# Fitting a minibinder to the ATP synthase delta subunit

The target was the delta subunit of the mitochondrial ATP synthase F(1) complex from spiny-rayed fishes (Acanthomorphata). Its binding site combined a largely nonpolar helix face with neighboring strands and loops that carried hydrophobic and acidic side chains.

Target sequence: MMAARFLRRSAPMLRQARSYAEAVSGGPQMSFTFASPTQVFFQGASVKQVDVPTLTGAFGILPAHVPTLQVLRPGVVTVYSDEGVGAKYFVSSGSVTVNADSSVQLLAEEAVPLDQLDISVAKANLEKAQSEMAAAVDEMAKAAVQISIDANEAIVKALE

Starting binder, 65 residues: GLSFLDKIKMFRFNLYVYRYLKEEGRTEISLDEFRGFVNRYMGDFSDEDVKYMLSKFREFFRMMQ

The two are predicted to dock like this:
């Protein structure tokens, strides 16, 4: 028997404690871990919401979100702390796992704070890739150029 | 190793290879064939980097099932 556990009441512990924790911390929270192979950005941090770019669209992860595993597409991850200001990161790809206990793991192949990216460089690279598409003569050349266009476009969109 | 831009390109490259395999009704790809895709669409990479990219493609493929 768990819920109650000891659940007994005290300080109406379980139920009021949950309500009290929400008031003290500015509302419900989740445990968030965000890392790449070379860097840990968050490790078990209490956050209010994480917005992620997935194959099926962008969506926000909130406390008590249903369990899910999704592939991340290149784009912006926004992490909302108790301070209400979203920290923004560009991720290359990866996965996000939402567990039943409201813990969330975001594992990116590469991630950088958004302010480390240079929009002028990204726009120049996009223009170059687009001009190469005009010169592509067969489907394989077009596919290779499209991969470059999509990559550079994701960076430009993140910084606009 | 792979550059920042290479890692961003990997997402669309993996989708391309995934769709190619799905159209052929296949569920696996050899290192030699995968290296051919890498050389054609991503560029020249070391054998170590190609093996890394293949391991990541296989993870991608499993998540897409």
């Amino acid at each position: 028997m768990m819920a109650a556990r000891f659940l007994r009441r005290s300080a109406p512990m379980l139920r009021q404690a949950r309500s009290y924790a929400e008031a003290v911390s500015g509302g419900p929270q989740m445990s968030f871990t965000f890392a790449s192979p070379t860097q840990v950005f968050f490790q078990g941090a209490s956050v209010k919401q994480v917005d992620v770019p997935t194959l099926t669209g962008a969506f926000g992860i909130l406390p008590a979100h249903v369990p899910t595993l999704q592939v991340l597409r290149p784009g912006v991850v926004t992490v909302y702390s108790d301070e209400g200001v979203g920290a923004k990161y560009f991720v290359s790809s990866g996965s996000v796992t939402v567990n039943a206990d409201s813990s969330v793991q975001l594992l990116a192949e590469e991630a950088v704070p958004l302010d480390q990216l240079d929009i002028s460089v990204a726009k120049a690279n996009l223009e170059k890739a687009q001009s190469e598409m005009a010169a592509a003569v067969d489907e394989m050349a077009k596919a290779a150029v499209q991969i470059s266009i999509d990559a550079n476009e994701a960076i430009v969109k993140a910084l606009e | 190793g792979l550059s920042f831009l290479d890692k961003i390109k990997m997402f669309r490259f993996n989708l391309y290879v995934y769709r190619y395999l799905k159209e052929e009704g296949r569920t696996e790809i050899s290192l030699d064939e995968f290296r051919g895709f890498v050389n054609r669409y991503m560029g020249d990479f070391s054998d170590e980097d190609v093996k890394y990219m293949l391991s990541k493609f296989r993870e991608f493929f499993r998540m897409m099932q």

Each substitution was made in the binder, on the best design so far. All structures and effects on binding came from computation, and none was measured in an experiment.

## 1. p.Tyr52Glu

Tyr52, in the binder's third helix, formed a hydrogen bond with target Glu109. Replacing it with glutamate was predicted to weaken binding greatly, and the mutant was dropped. No reliable bound structure emerged, but exchanging a hydrogen bond donor for a negative charge beside Glu109 probably turned attraction into repulsion.

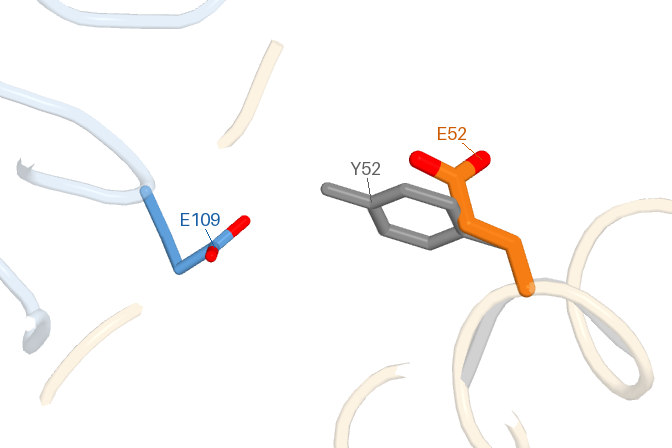
The p.Tyr52Glu mutant laid onto the earlier pose, with the old side chain gray, the new one orange and target Glu109 blue. Only one of the repeated predictions is pictured each time, with dashes for its possible hydrogen bonds; the description keeps to bonds found in a majority of the models.

## 2. p.Lys7His

Lys7, in the binder's first helix, lay against target Glu110 and formed a salt bridge with it. The histidine mutant was predicted to associate more readily than the starting design and was carried forward. His7 still touched Glu110 but made no salt bridge, so the contacts did not explain the gain.

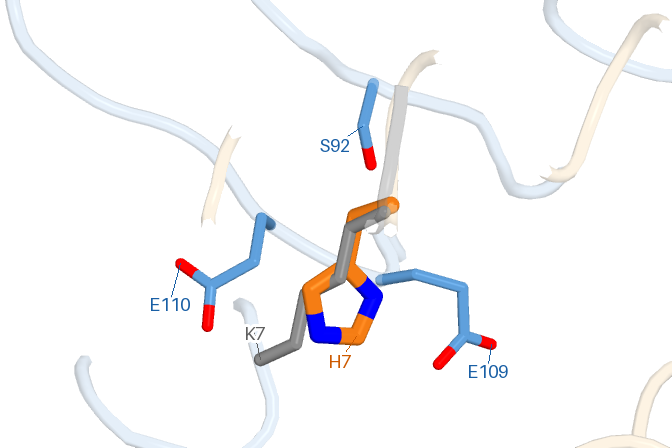
Substitution p.Lys7His beside target Ser92, Glu109 and Glu110.

## 3. p.Arg12Glu

Further along the first helix, Arg12 touched target Ile147 and paired with the charge of Asp150. Predicted binding with glutamate here resembled that of the best design so far, so arginine stayed. Glu12 contacted both target residues despite sharing Asp150's negative charge, suggesting that the salt bridge had contributed little.

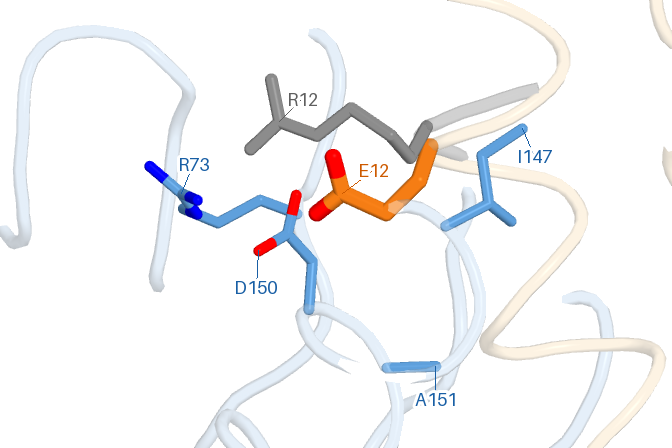
Substitution p.Arg12Glu with target Arg73, Ile147, Asp150 and Ala151.

## 4. p.Met42Tyr

Met42, in the binder's second helix, only grazed target Ile147. Introducing tyrosine sharply decreased the computed affinity, and methionine was retained. The mutant could not be placed reliably on the target. A rigid ring may have crowded the interface or the binder's own core, though so light a contact left the cause unclear.

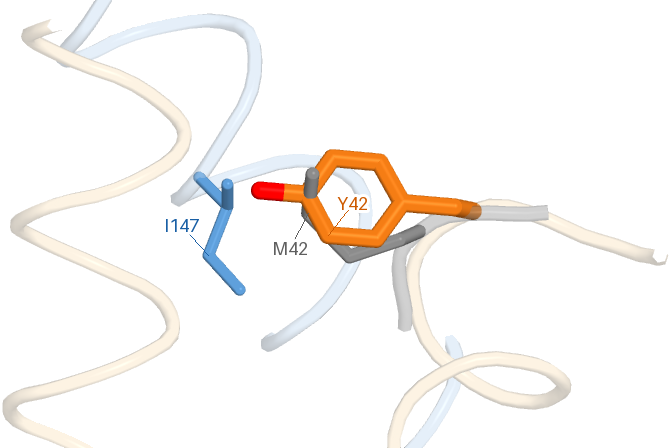
The p.Met42Tyr mutant overlaid on the earlier pose, near target Ile147.

## 5. p.Phe4Val

Phe4, early in the first helix, nestled against target Phe90, Glu110, Val112 and Leu117. When valine was modeled there, the complex was strongly destabilized, and the substitution was rejected. There was no trustworthy pose to inspect, but valine may have been too small to serve this mostly hydrophobic patch.

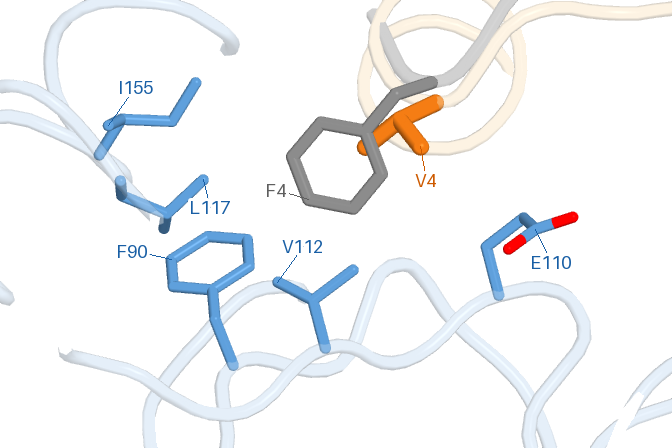
The p.Phe4Val mutant overlaid on the earlier pose, with target Phe90, Glu110, Val112, Leu117 and Ile155.

## 6. p.Arg12Tyr

Binder Arg12 still rested on target Ile147 and bridged to Asp150. Substituting tyrosine improved predicted binding, making this the best design so far. Tyr12 touched both residues and also reached target Pro74 and Ala151. Since reversing the charge had made little difference, the ring's broader packing was the likely benefit.

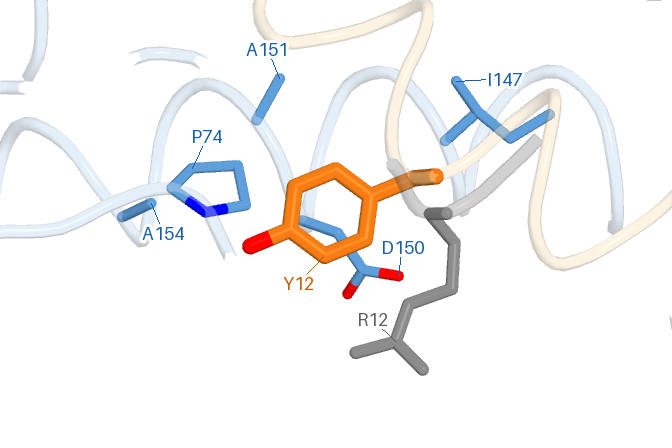
Substitution p.Arg12Tyr among target Pro74, Ile147, Asp150, Ala151 and Ala154.

## 7. p.Tyr41Leu

Tyr41, in the second helix, covered target Met140, Ala143, Ala144 and Ile147. With leucine in its place, the binder was expected to associate more readily than the best design so far, and the substitution was kept.

Leu41 met the same four residues, perhaps fitting their nonpolar surface better than a larger ring with a polar tip. Elsewhere, binder Lys9 gained packing and a hydrogen bond with target Ser148, binder Phe37 reached Met140, and binder Phe13 lost touch with Ile147.

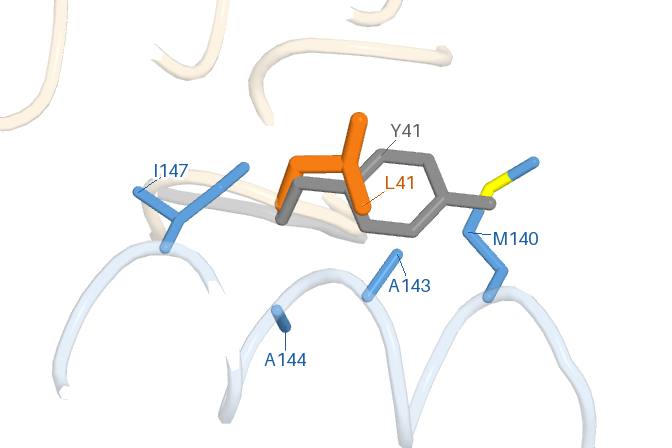
Substitution p.Tyr41Leu facing target Met140, Ala143, Ala144 and Ile147.

## 8. p.His7Lys

Binder His7, which leaned on target Glu110, was changed back to lysine. Computed binding was similar to that of the best design so far, and histidine stayed.

Lys7 restored the Glu110 salt bridge and also touched target Glu109. Binder Phe4 lost a contact with target Ala111, and binder Glu59 no longer sat near Glu109. Histidine's earlier advantage did not recur in this background, for reasons the contacts left open.

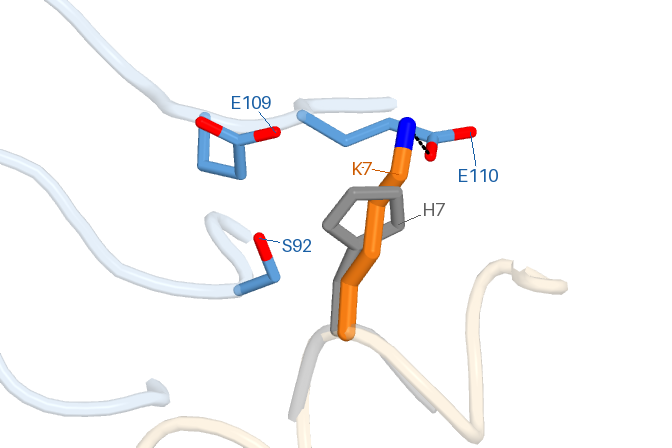
Substitution p.His7Lys near target Ser92, Glu109 and Glu110.

## 9. p.His7Arg

The same histidine, lying against target Glu110, was next exchanged for arginine. This left the predicted affinity essentially unchanged and was not adopted. Arg7 formed salt bridges with both Glu109 and Glu110. Meanwhile, binder Lys56 stopped packing against Glu109, binder Glu59 was no longer close to it, and Phe4 lost target Ala111. Gains and losses may have canceled.

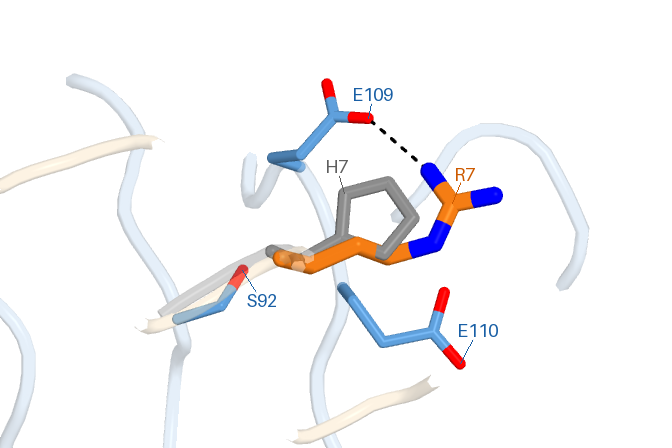
Substitution p.His7Arg alongside target Ser92, Glu109 and Glu110.

## 10. p.Arg40Trp

Arg40, in the second helix, made a salt bridge with target Asp138 and touched Met140. When tryptophan was modeled, the complex was about as stable as before, so arginine remained. Trp40 kept only the Met140 contact, hinting that the charge pair was dispensable.

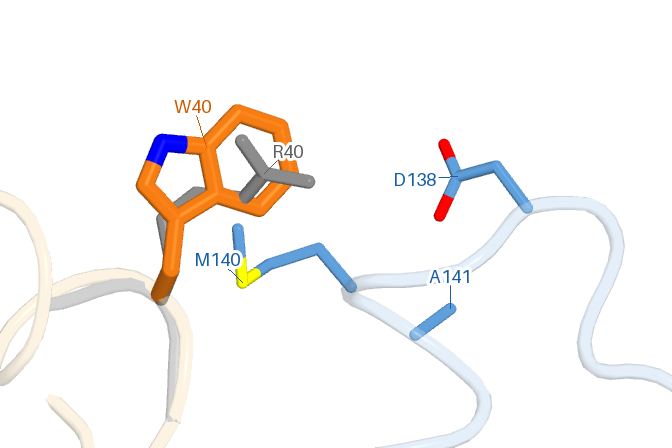
Substitution p.Arg40Trp with target Asp138, Met140 and Ala141.

## 11. p.Phe4Ile

Binder Phe4 now contacted target Phe90, Glu110, Ala111, Val112 and Leu117. Changing it to isoleucine had no clear effect on predicted binding, and phenylalanine was kept.

Ile4 touched only Glu110, while binder Lys9 lost its hydrogen bond to target Ser148 and its contact with Ala151. An aromatic ring was apparently not essential. Isoleucine's extra carbon may have mattered, but these sparse contacts did not explain why it fared so much better than valine had in an earlier background.

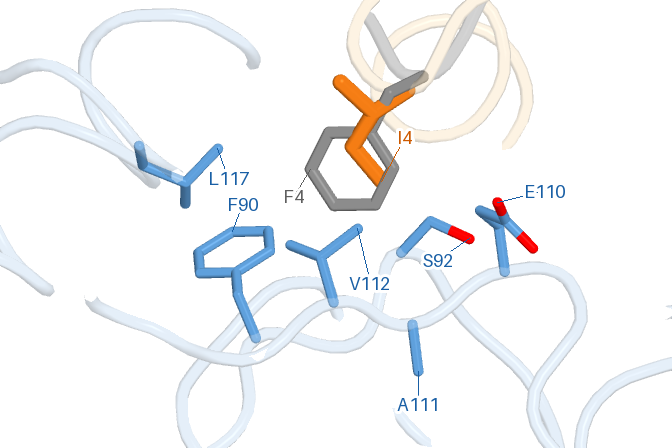
Substitution p.Phe4Ile among target Phe90, Ser92, Glu110, Ala111, Val112 and Leu117.

## 12. p.Arg40Met

Methionine replaced binder Arg40, the partner of target Asp138 and Met140. The mutant was predicted to associate about as readily as the best design so far and was set aside. Like tryptophan, Met40 gave up the salt bridge but stayed against Met140, suggesting that nonpolar contact sufficed here.

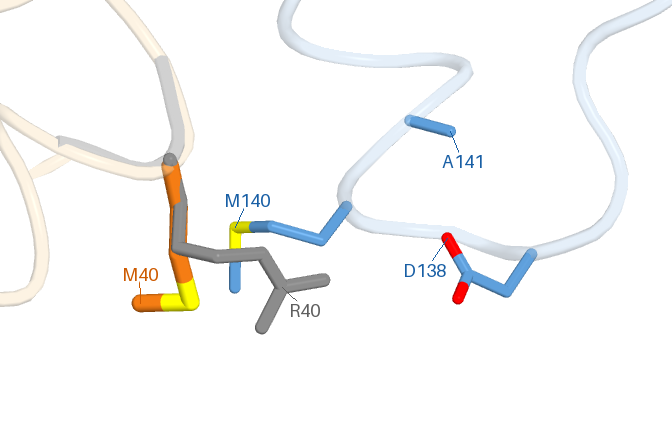
Substitution p.Arg40Met beside target Asp138, Met140 and Ala141.

## 13. p.Leu41Arg

Binder Leu41 sat against target Met140, Ala143, Ala144 and Ile147. Predicted binding by the arginine mutant trailed that of the best design so far, so leucine stayed.

Arg41 touched only Met140. Binder Phe13 regained Ile147, but Phe37 lost Met140 and Arg40 lost its bridge to target Asp138. A charged group is costly to remove from water, which probably made arginine a poor match for this nonpolar surface.

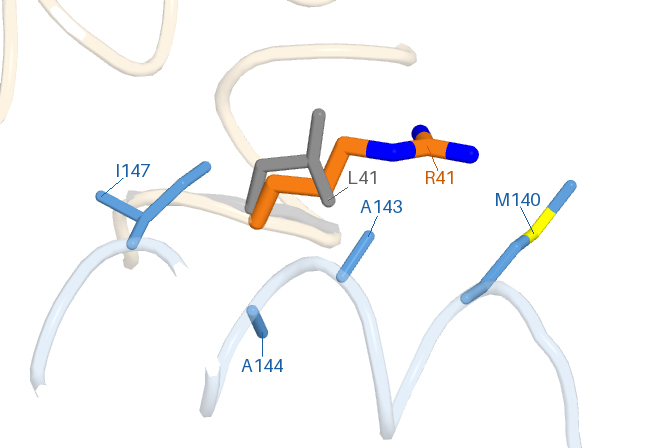
Substitution p.Leu41Arg facing target Met140, Ala143, Ala144 and Ile147.

## 14. p.Ile8Val

Ile8, in the first helix, was surrounded by target Pro74, Phe90, Ser92, Ala151 and Ile155. Introducing valine left the computed affinity about the same, and isoleucine was retained. Val8 kept every partner except Ile155, which may explain the tolerance, although binder Phe4 lost target Ala111 and Lys9 lost its hydrogen bond to target Ser148.

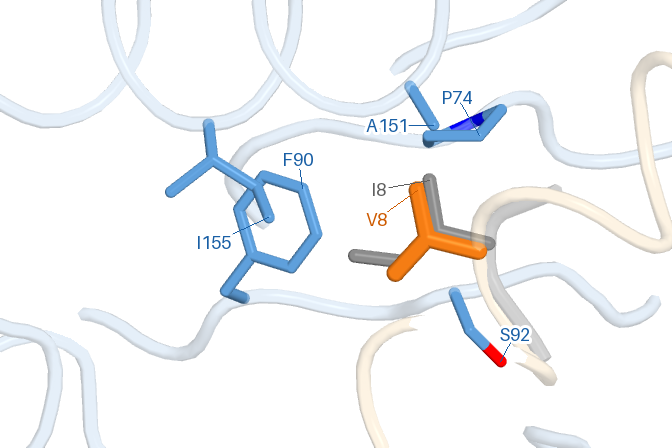
Substitution p.Ile8Val among target Pro74, Phe90, Ser92, Ala151 and Ile155.

## 15. p.Phe45Tyr

Phe45, in a binder loop, had no lasting contact with the target. With tyrosine there, the modeled complex was essentially unaffected, and the substitution was not kept. Tyr45 also found no consistent partner, so its added hydroxyl probably lay too far away to matter.

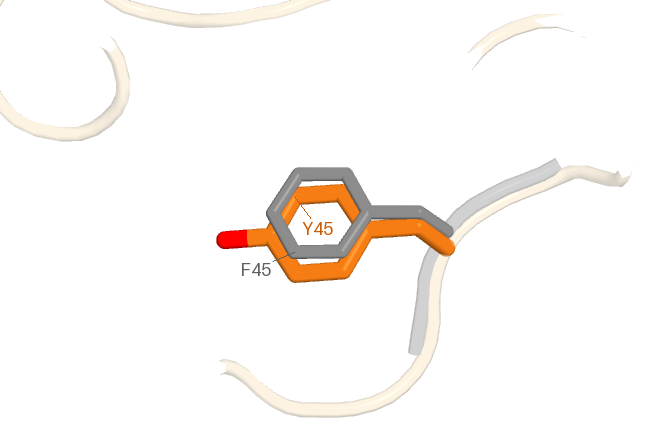
Substitution p.Phe45Tyr, with no target residue close enough to draw.

## 16. p.Glu59Leu

Glu59, in the third helix, sat near the like charge of target Glu109. Swapping it for leucine had no appreciable effect on predicted binding, so glutamate remained. Leu59 made no persistent target contact, and binder Phe4 lost target Ala111. The repulsion it removed had probably been mild.

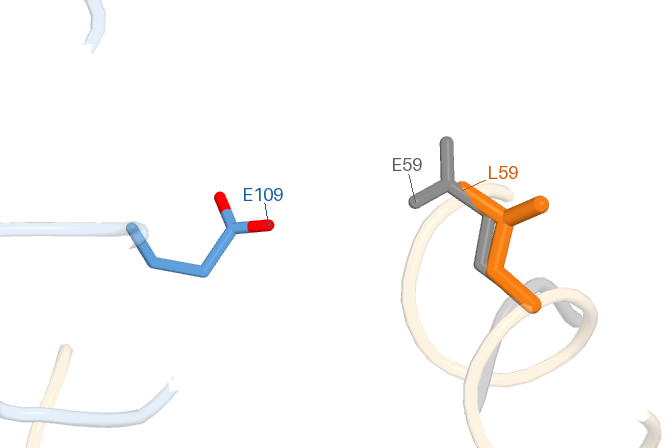
Substitution p.Glu59Leu near target Glu109.

## What this target wants from a binder

The best design overall carried p.Lys7His, p.Arg12Tyr and p.Tyr41Leu. It was predicted to bind far better than the start, with a confidently modeled interface.

Final sequence: GLSFLDHIKMFYFNLYVYRYLKEEGRTEISLDEFRGFVNRLMGDFSDEDVKYMLSKFREFFRMMQ

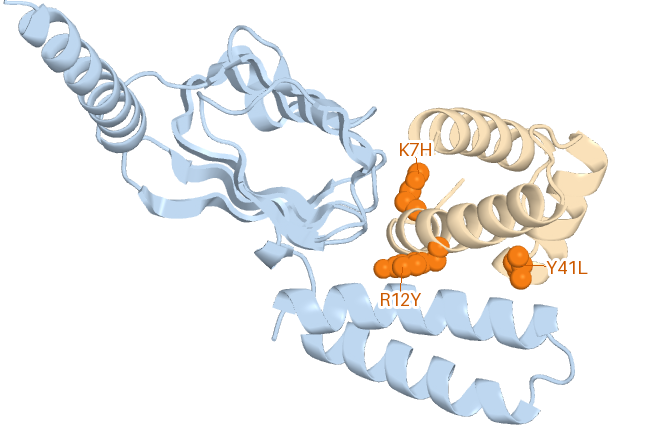
The whole final complex, with the target pale blue, the binder pale orange and side chains that differ from the start as orange spheres.

The predictions favored nonpolar packing along the target helix from Met140 to Ile155, with tyrosine at binder position 12 and leucine at 41. Around target Phe90, they favored a sizable hydrophobic residue at position 4, phenylalanine or isoleucine, and accepted isoleucine or valine at 8. By the target's acidic Glu109 and Glu110, they supported Tyr52 and His7, though lysine and arginine matched histidine in the final background. Binder Phe11, Phe60, Met63 and Met64 also lined the interface but were never varied.

Salt bridges from positions 7, 12 and 40 brought little predicted advantage, and the substitutions at 45 and 59 were neutral. The choices the models disfavored were valine at 4, arginine at 41, tyrosine in place of Met42, and glutamate at 52, facing the target's Glu109.